Client: A glutamate beside a hydrophobic patch stands out at this site on a bacterial Cupin type-2 domain-containing protein. My binder is a nanobody, and both chains are numbered sequentially.

The target is: MDHKHSTPTHQALDVAPFGARLSAAHSSVLFKAEDLEVIRVVLRHGQTLPPHRVPGSVSLQCLEGRLEVMIGQTVHELSAKQLIHLPANMPHAVRALEDSSAIATIVLCSA

The starting binder is: QVQLVESGGGLVQPGRSLRLSCAASGYISGSNYMAWYRQAPGKQRELVASIYGNKYMDYADSVKGRFTISRDNGKNTVYLQMNSLKPEDTAVYYCNVAFLNYWGQGTQVTVSS

Predicted structure:
Amino acid sequence: MDHKHSTPTHQALDVAPFGARLSAAHSSVLFKAEDLEVIRVVLRHGQTLPPHRVPGSVSLQCLEGRLEVMIGQTVHELSAKQLIHLPANMPHAVRALEDSSAIATIVLCSA
Amino acid sequence: QVQLVESGGGLVQPGRSLRLSCAASGYISGSNYMAWYRQAPGKQRELVASIYGNKYMDYADSVKGRFTISRDNGKNTVYLQMNSLKPEDTAVYYCNVAFLNYWGQGTQVTVSS
């Protein structure tokens, strides 16, 4: 079984802010592994990620624009170049205060 | 391109069952996160059930023990088995995949005598 375990695959992904192209950009899954998923999140002004929670730790890094991260009754503003850590199973929602893009990294225990 | 197609809704009497299906295709095939949300008139959209990977399921308190989320391994289809339906379950049900702000048209569930 050598060749299945000894042949890693990777490519660098461009995650620079979209800038002027943000208006045509869409959210996408950048890559997915057994224990890690990375998502480019794009939200227009006023759009939300509705209340949810995940069984893994989340890093949300704002690349452009401005987001609110709502945890219970507390609101945390997240601007470009900032990131926030959300522990596993913490319910949260996200709202864009202006057109924004962000990187969400989700770390999971393998099933 | 991503397509989300919800189906299986309908009008049923209280106490009956329905099974909703959501088929996802395109770039998000095989995403870990899939979920059902619902929205009743005049209310905000709320999480009903989610599945992450193959083994982590979560449910809103109002549906625990009555609803079951599952998915078909090797396919991008998620299901919501809804048993013991109540009038309070009346809503449009939407699926969501990979935490994307992308929604299908939804499927109406109406529970009424």

Consultant: That is the target's Glu37, near its Ile39, Val54 and Ile106. All structures and outcomes here are computed predictions, untested by experiment. Each trial is compared with the reference, the best design so far.

Client: If the binder carried Tyr27Asn in CDR1, would binding get stronger?

Consultant: No, predicted binding stays about the same. Either side chain rests against the target's Ser28, so that contact apparently needs no ring. The starting design remains the reference.

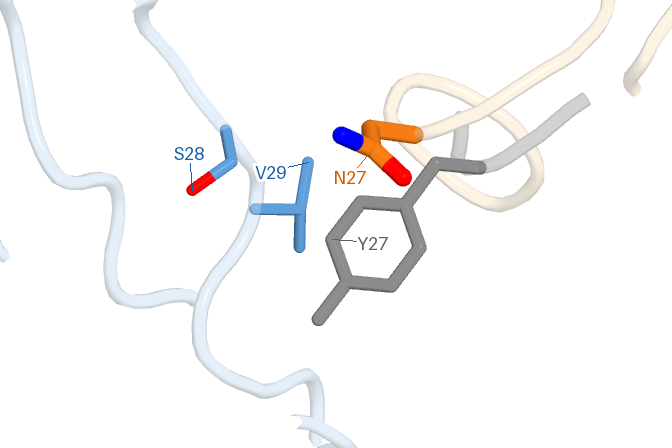
Tyr27Asn near the target's Ser28 and Val29, with the old side chain gray, the new one orange and target residues blue. Throughout, dashed lines are the polar contacts of just the one model drawn; the discussion ignores those that don't recur across predictions.

Client: Is it correct that Ala98Leu, in CDR3, outperforms the reference?

Consultant: Correct, by a large predicted margin. Alanine only grazes the target's Ile39, whereas leucine, in a shifted pose, lies against its Leu49, Pro50 and His52. The larger hydrophobic side chain probably fills space that alanine leaves empty. This becomes the reference.

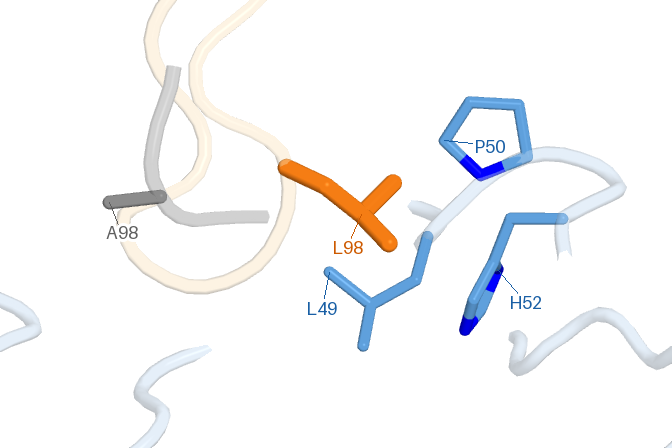
Ala98Leu by the target's Leu49, Pro50 and His52, with the old binder laid onto the new pose.

Client: Does binding get worse or better with Tyr33Gly in CDR1, plus Leu98Ile and Asn101Gly in CDR3?

Consultant: Much worse, the predictions say. The pose shifts, Gly33 loses tyrosine's contact with the target's Val54, and Ile98 keeps only His52 of leucine's partners. Gly101 gives up packing with the target's Leu43 and a hydrogen bond to its Gln47. These losses cannot be weighed separately.

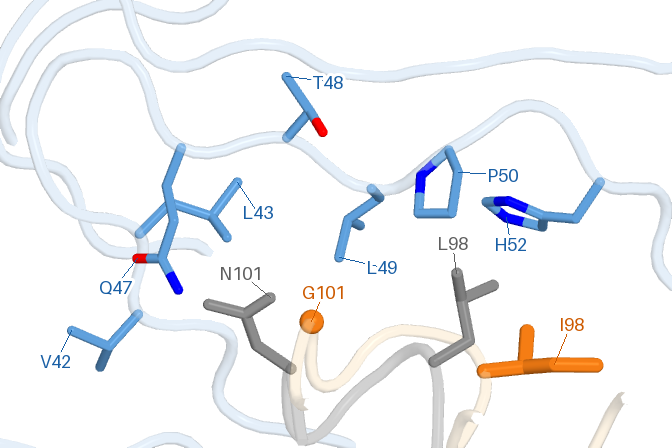
Leu98Ile and Asn101Gly near the target's Leu43, Gln47, Leu49 and His52.

Client: Does Asn32Arg, in CDR1, retain, exceed or fall short of the reference's binding?

Consultant: It is predicted to retain it. Asparagine hydrogen-bonds to the target's Glu37; arginine instead lies along the target's Lys32 and Glu37 and bonds to its Ala33 backbone. The exchange looks even, and the reference stands.

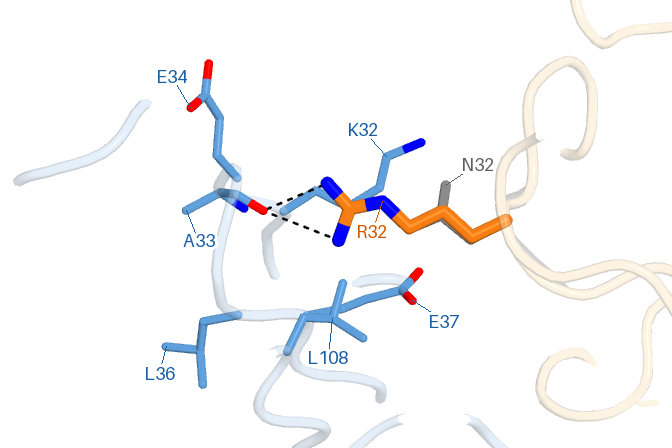
Asn32Arg beside the target's Lys32, Ala33 and Glu37.

Client: Would Tyr52Phe, in CDR2, strengthen binding?

Consultant: No, predicted binding weakens sharply. The ring still meets the target's Pro55, Ile106 and Leu108, but without the hydroxyl it cannot hydrogen-bond to Glu37. That bond probably matters because it gives a charged group a partner beside a hydrophobic surface.

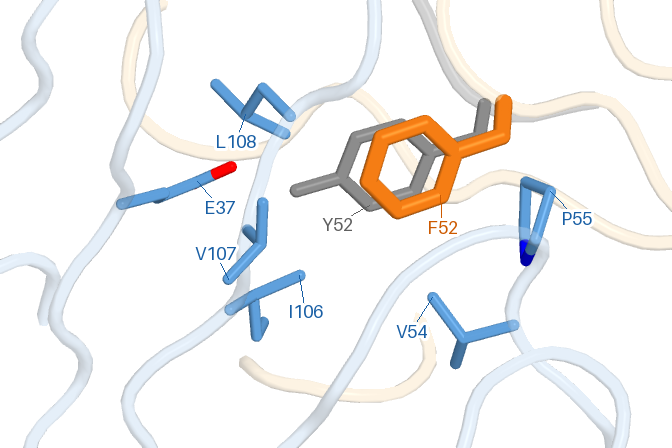
Tyr52Phe among the target's Glu37, Pro55, Ile106 and Leu108.

Client: Is it fair to say that Tyr52Phe with Leu98Tyr and Leu100Ala outperforms the reference?

Consultant: No, it is predicted to underperform. In a shifted pose, Tyr98 reaches the target's Ile39, Val54 and Ile106 and hydrogen-bonds to its His92. However, Phe52 lacks the bond to the target's Glu37, and Ala100 loses leucine's contacts with Ser27 and Ser28. The new contacts apparently do not cover the losses.

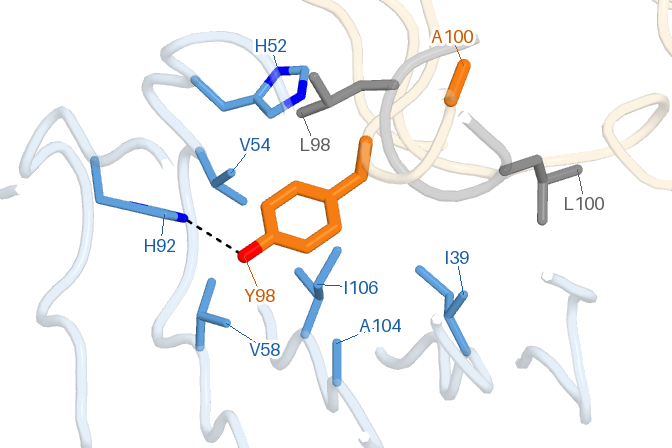
Leu98Tyr and Leu100Ala, with the target's Ile39, His52, His92 and Ile106.

Client: Is binding worse or better with Tyr56Val in CDR2 and Phe99Met in CDR3?

Consultant: Most likely neither, by prediction. Val56 lets go of the target's Pro55, and Met99 keeps Ile39 while losing Leu49, Val54 and Ile106. New contacts between the binder's Met57 and the target's Arg53 may compensate. The reference is unchanged.

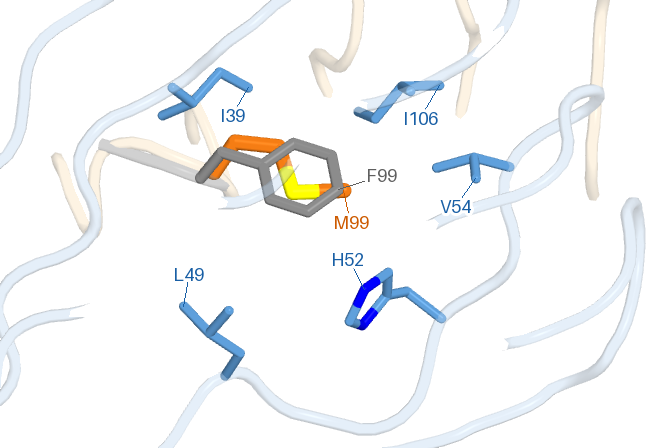
Phe99Met near the target's Ile39, Leu49, Val54 and Ile106.

Client: Does the combination of Gly30Asn and Met34Arg in CDR1 with Leu100Gln retain, exceed or fall short of the reference's binding?

Consultant: It exceeds it in the predictions. Asn30 keeps glycine's backbone hydrogen bond to the target's Lys32 and adds packing against Val29. Position 34 has no stable target contact before or after, and Gln100 gives up the target's Ser27 and Ser28. This trial cannot divide the credit, and all three mutations enter the reference.

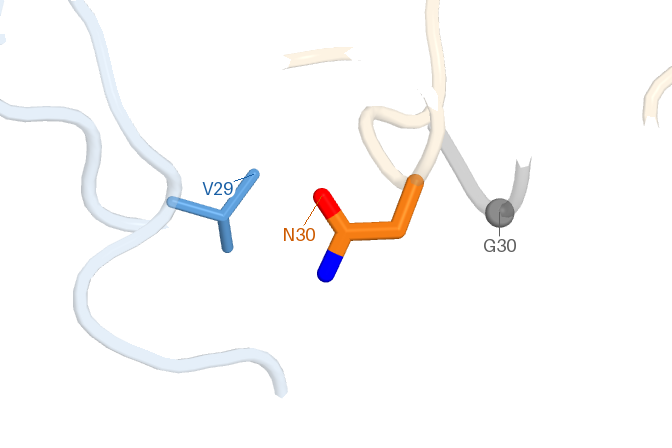
Gly30Asn beside the target's Val29.

Client: If this binder carried Asn32Arg and Asn101Gly, would binding get stronger?

Consultant: Yes, it is predicted to strengthen. Arg32 trades asparagine's side-chain bond to the target's Glu37 for bonds to the Ala33 and Leu36 backbone, whose carbonyls suit its long, hydrogen-donating side chain. Gly101 loses the bond to the target's Gln47, while the binder's Phe99 gains Ala104 and Ile106, perhaps because glycine lets the loop settle. Arginine alone made no difference earlier, so the gain may depend on glycine or the changed background. Both are carried forward.

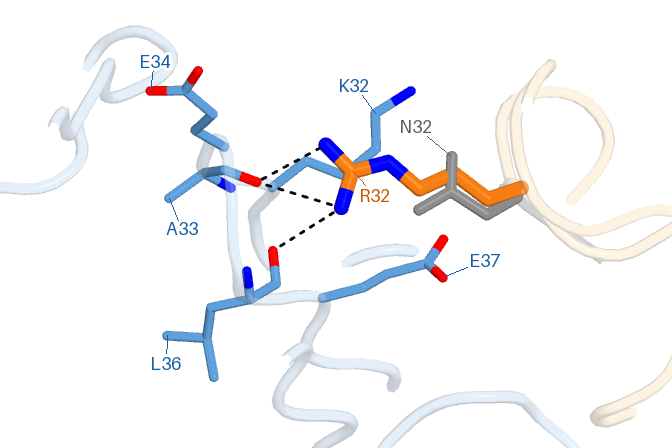
Asn32Arg with the target's Lys32, Ala33, Leu36 and Glu37.

Client: Is it correct that Asn30Tyr outperforms this reference?

Consultant: Incorrect; it underperforms in the predictions. The backbone bond to the target's Lys32 survives, but the contact with Val29 disappears. The ring may be too bulky to sit where asparagine does.

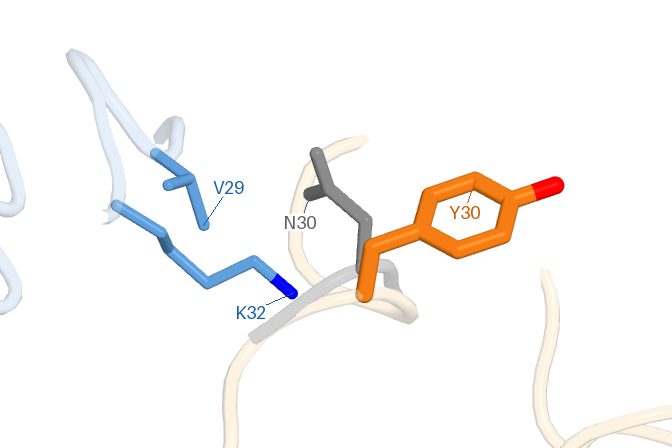
Asn30Tyr near the target's Val29 and Lys32.

Client: Do Asn30Ser, Tyr33Gly and Gln100Leu together make binding worse or better?

Consultant: Far worse, as modelled. Ser30 loses the target's Val29 and Lys32, Gly33 loses Val54, and the pose moves. Leu100 settles against the target's Ser27, Ser28 and Val29, while the binder's Ile28 loses those two serines. A loosened CDR1 is a plausible explanation.

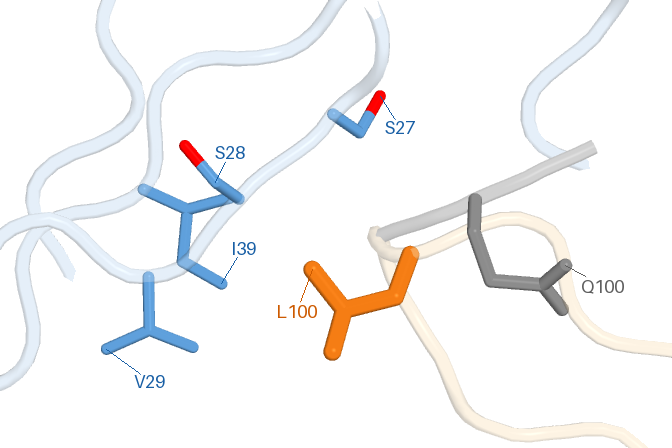
Gln100Leu by the target's Ser27, Ser28 and Val29, with the old binder laid onto the new pose.

Client: Where does Tyr33Gly with Tyr52Phe and Phe99Trp stand against the reference?

Consultant: It falls far short in predicted binding. No reliable pose emerges, so new contacts cannot be read. The mutations remove the ring touching the target's Val54 and the hydroxyl bonding to its Glu37, and enlarge the ring facing its Ile39, Val41, Ala104 and Ile106. Any of these could contribute.

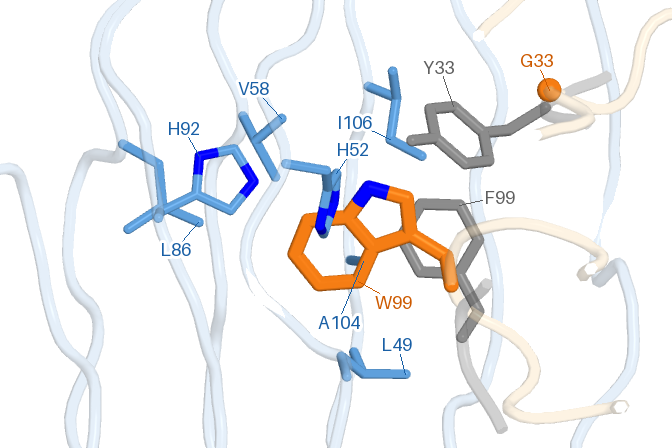
Phe99Trp and Tyr33Gly, with the target's His52, Ala104 and Ile106.

Client: Would Arg32Ser with Tyr33Gly strengthen binding?

Consultant: No, it is expected to weaken greatly. Ser32 hydrogen-bonds to the target's Glu37 but loses arginine's bonds to the Ala33 and Leu36 backbone. Gly33 again leaves the target's Val54, and the pose shifts. Every variant with Tyr33Gly fares much worse, which suggests that the ring supports the pose, though that mutation never appears alone.

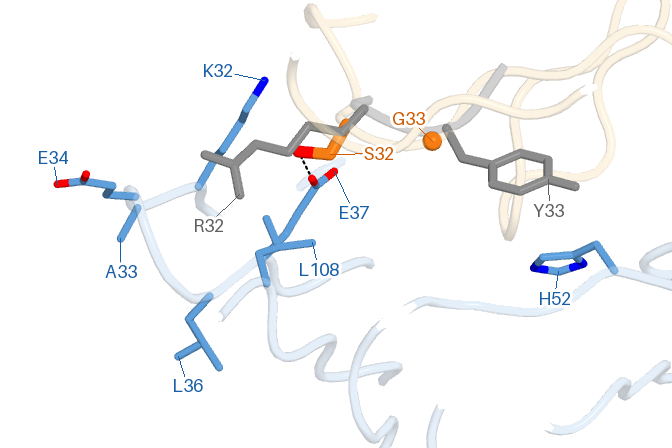
Arg32Ser and Tyr33Gly near the target's Ala33, Leu36, Glu37 and His52.

Client: Is it true that Tyr27Thr with Tyr52Asn outperforms the reference?

Consultant: No, it is predicted to underperform badly, with no dependable pose. In the reference, Tyr27 touches the target's His26, while Tyr52 bonds to Glu37 and packs against Pro55, Ile106 and Leu108. Asparagine is probably too short to do both jobs. The earlier single mutations point toward position 52, without settling the matter.

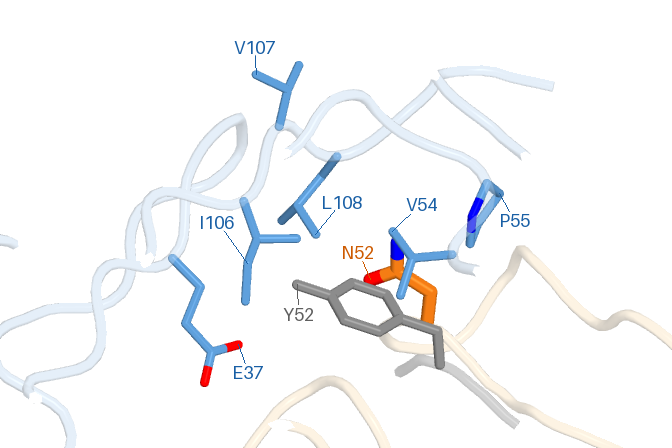
Tyr52Asn among the target's Glu37, Pro55, Ile106 and Leu108.

Client: Does binding get worse or better with Gln100Leu alone?

Consultant: Worse, most likely, according to the predictions. Glutamine only brushes the target, whereas leucine lies against its Ser27 and Ser28. The binder's Ile28 loses those same serines, and its Phe99 loses the target's Val41. Leucine seems to gain contact at the expense of other binder residues.

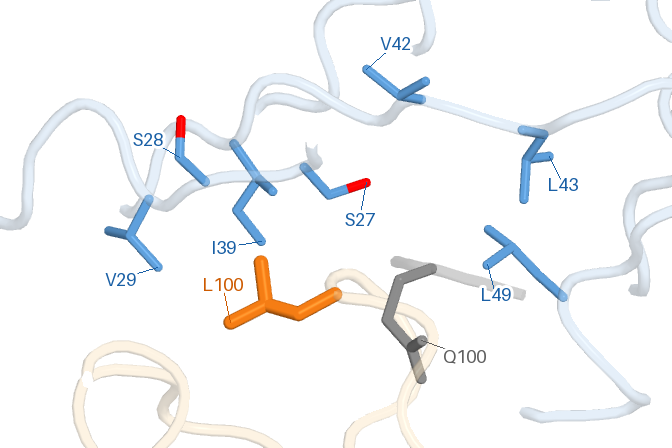
Gln100Leu near the target's Ser27, Ser28 and Val29.

Client: Does Arg32Lys with Leu98Tyr retain, exceed or fall short of the reference's binding?

Consultant: It falls far short, as computed. The binder's Lys32 keeps a bond to the target's Ala33 backbone but swaps Leu36 for Glu34. Tyr98 keeps the target's Leu49 and His52, adding contact with Pro50 and a hydrogen bond to His52. These contacts do not explain so large a drop, and neither mutation is isolated.

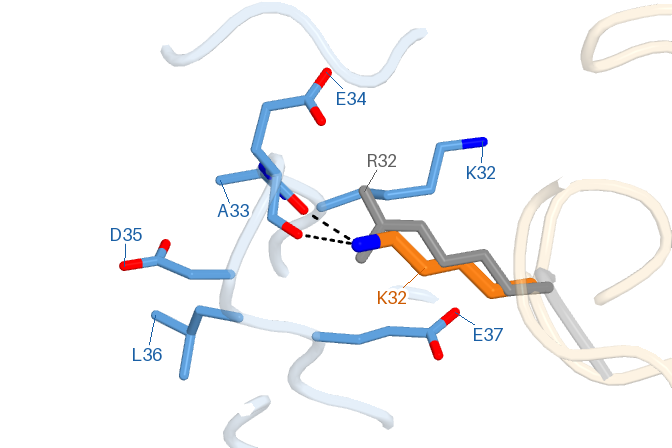
Arg32Lys beside the target's Ala33, Glu34, Leu36 and Glu37.

Client: Which design is best overall?

Consultant: The one carrying Gly30Asn, Asn32Arg, Met34Arg, Ala98Leu, Leu100Gln and Asn101Gly. It is predicted to bind far better than the start, with a confidently modelled interface.

Its sequence is: QVQLVESGGGLVQPGRSLRLSCAASGYISNSRYRAWYRQAPGKQRELVASIYGNKYMDYADSVKGRFTISRDNGKNTVYLQMNSLKPEDTAVYYCNVLFQGYWGQGTQVTVSS

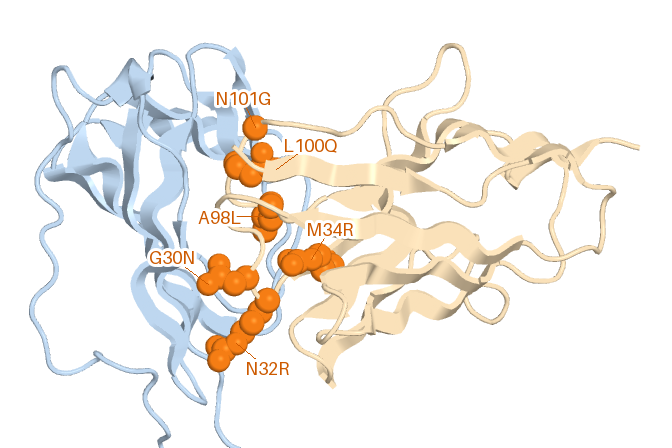
The final complex, with the target pale blue, the binder pale orange and side chains that differ from the start as orange spheres.

Client: What does this target want from a binder?

Consultant: The predictions most clearly favor leucine at binder position 98, against the target's Leu49 and His52, and tyrosine at 52, with its hydroxyl on the target's Glu37 and its ring on Pro55, Ile106 and Leu108. They also favor asparagine at 30 against the target's Val29 and, less directly, tyrosine at 33 on its Val54. Arginine at 32, bonding to the target's backbone, is favored together with glycine at 101.

The binder's Phe99 covers the hydrophobic patch around the target's Ile39, although methionine is tolerated there alongside Tyr56Val. In the framework, Tyr37 and Trp103 rest on the target's Pro50, and CDR2's Asp58 forms a salt bridge with its Arg53, but no trial varies those three.

The predictions argue against losing the binder's Tyr52 hydroxyl, placing tyrosine at 30, or restoring leucine in place of glutamine at 100. Glycine at 33 and tyrosine at 98 are also suspect, though only from combined mutations. An added contact appears most useful when the surrounding interface can accommodate it.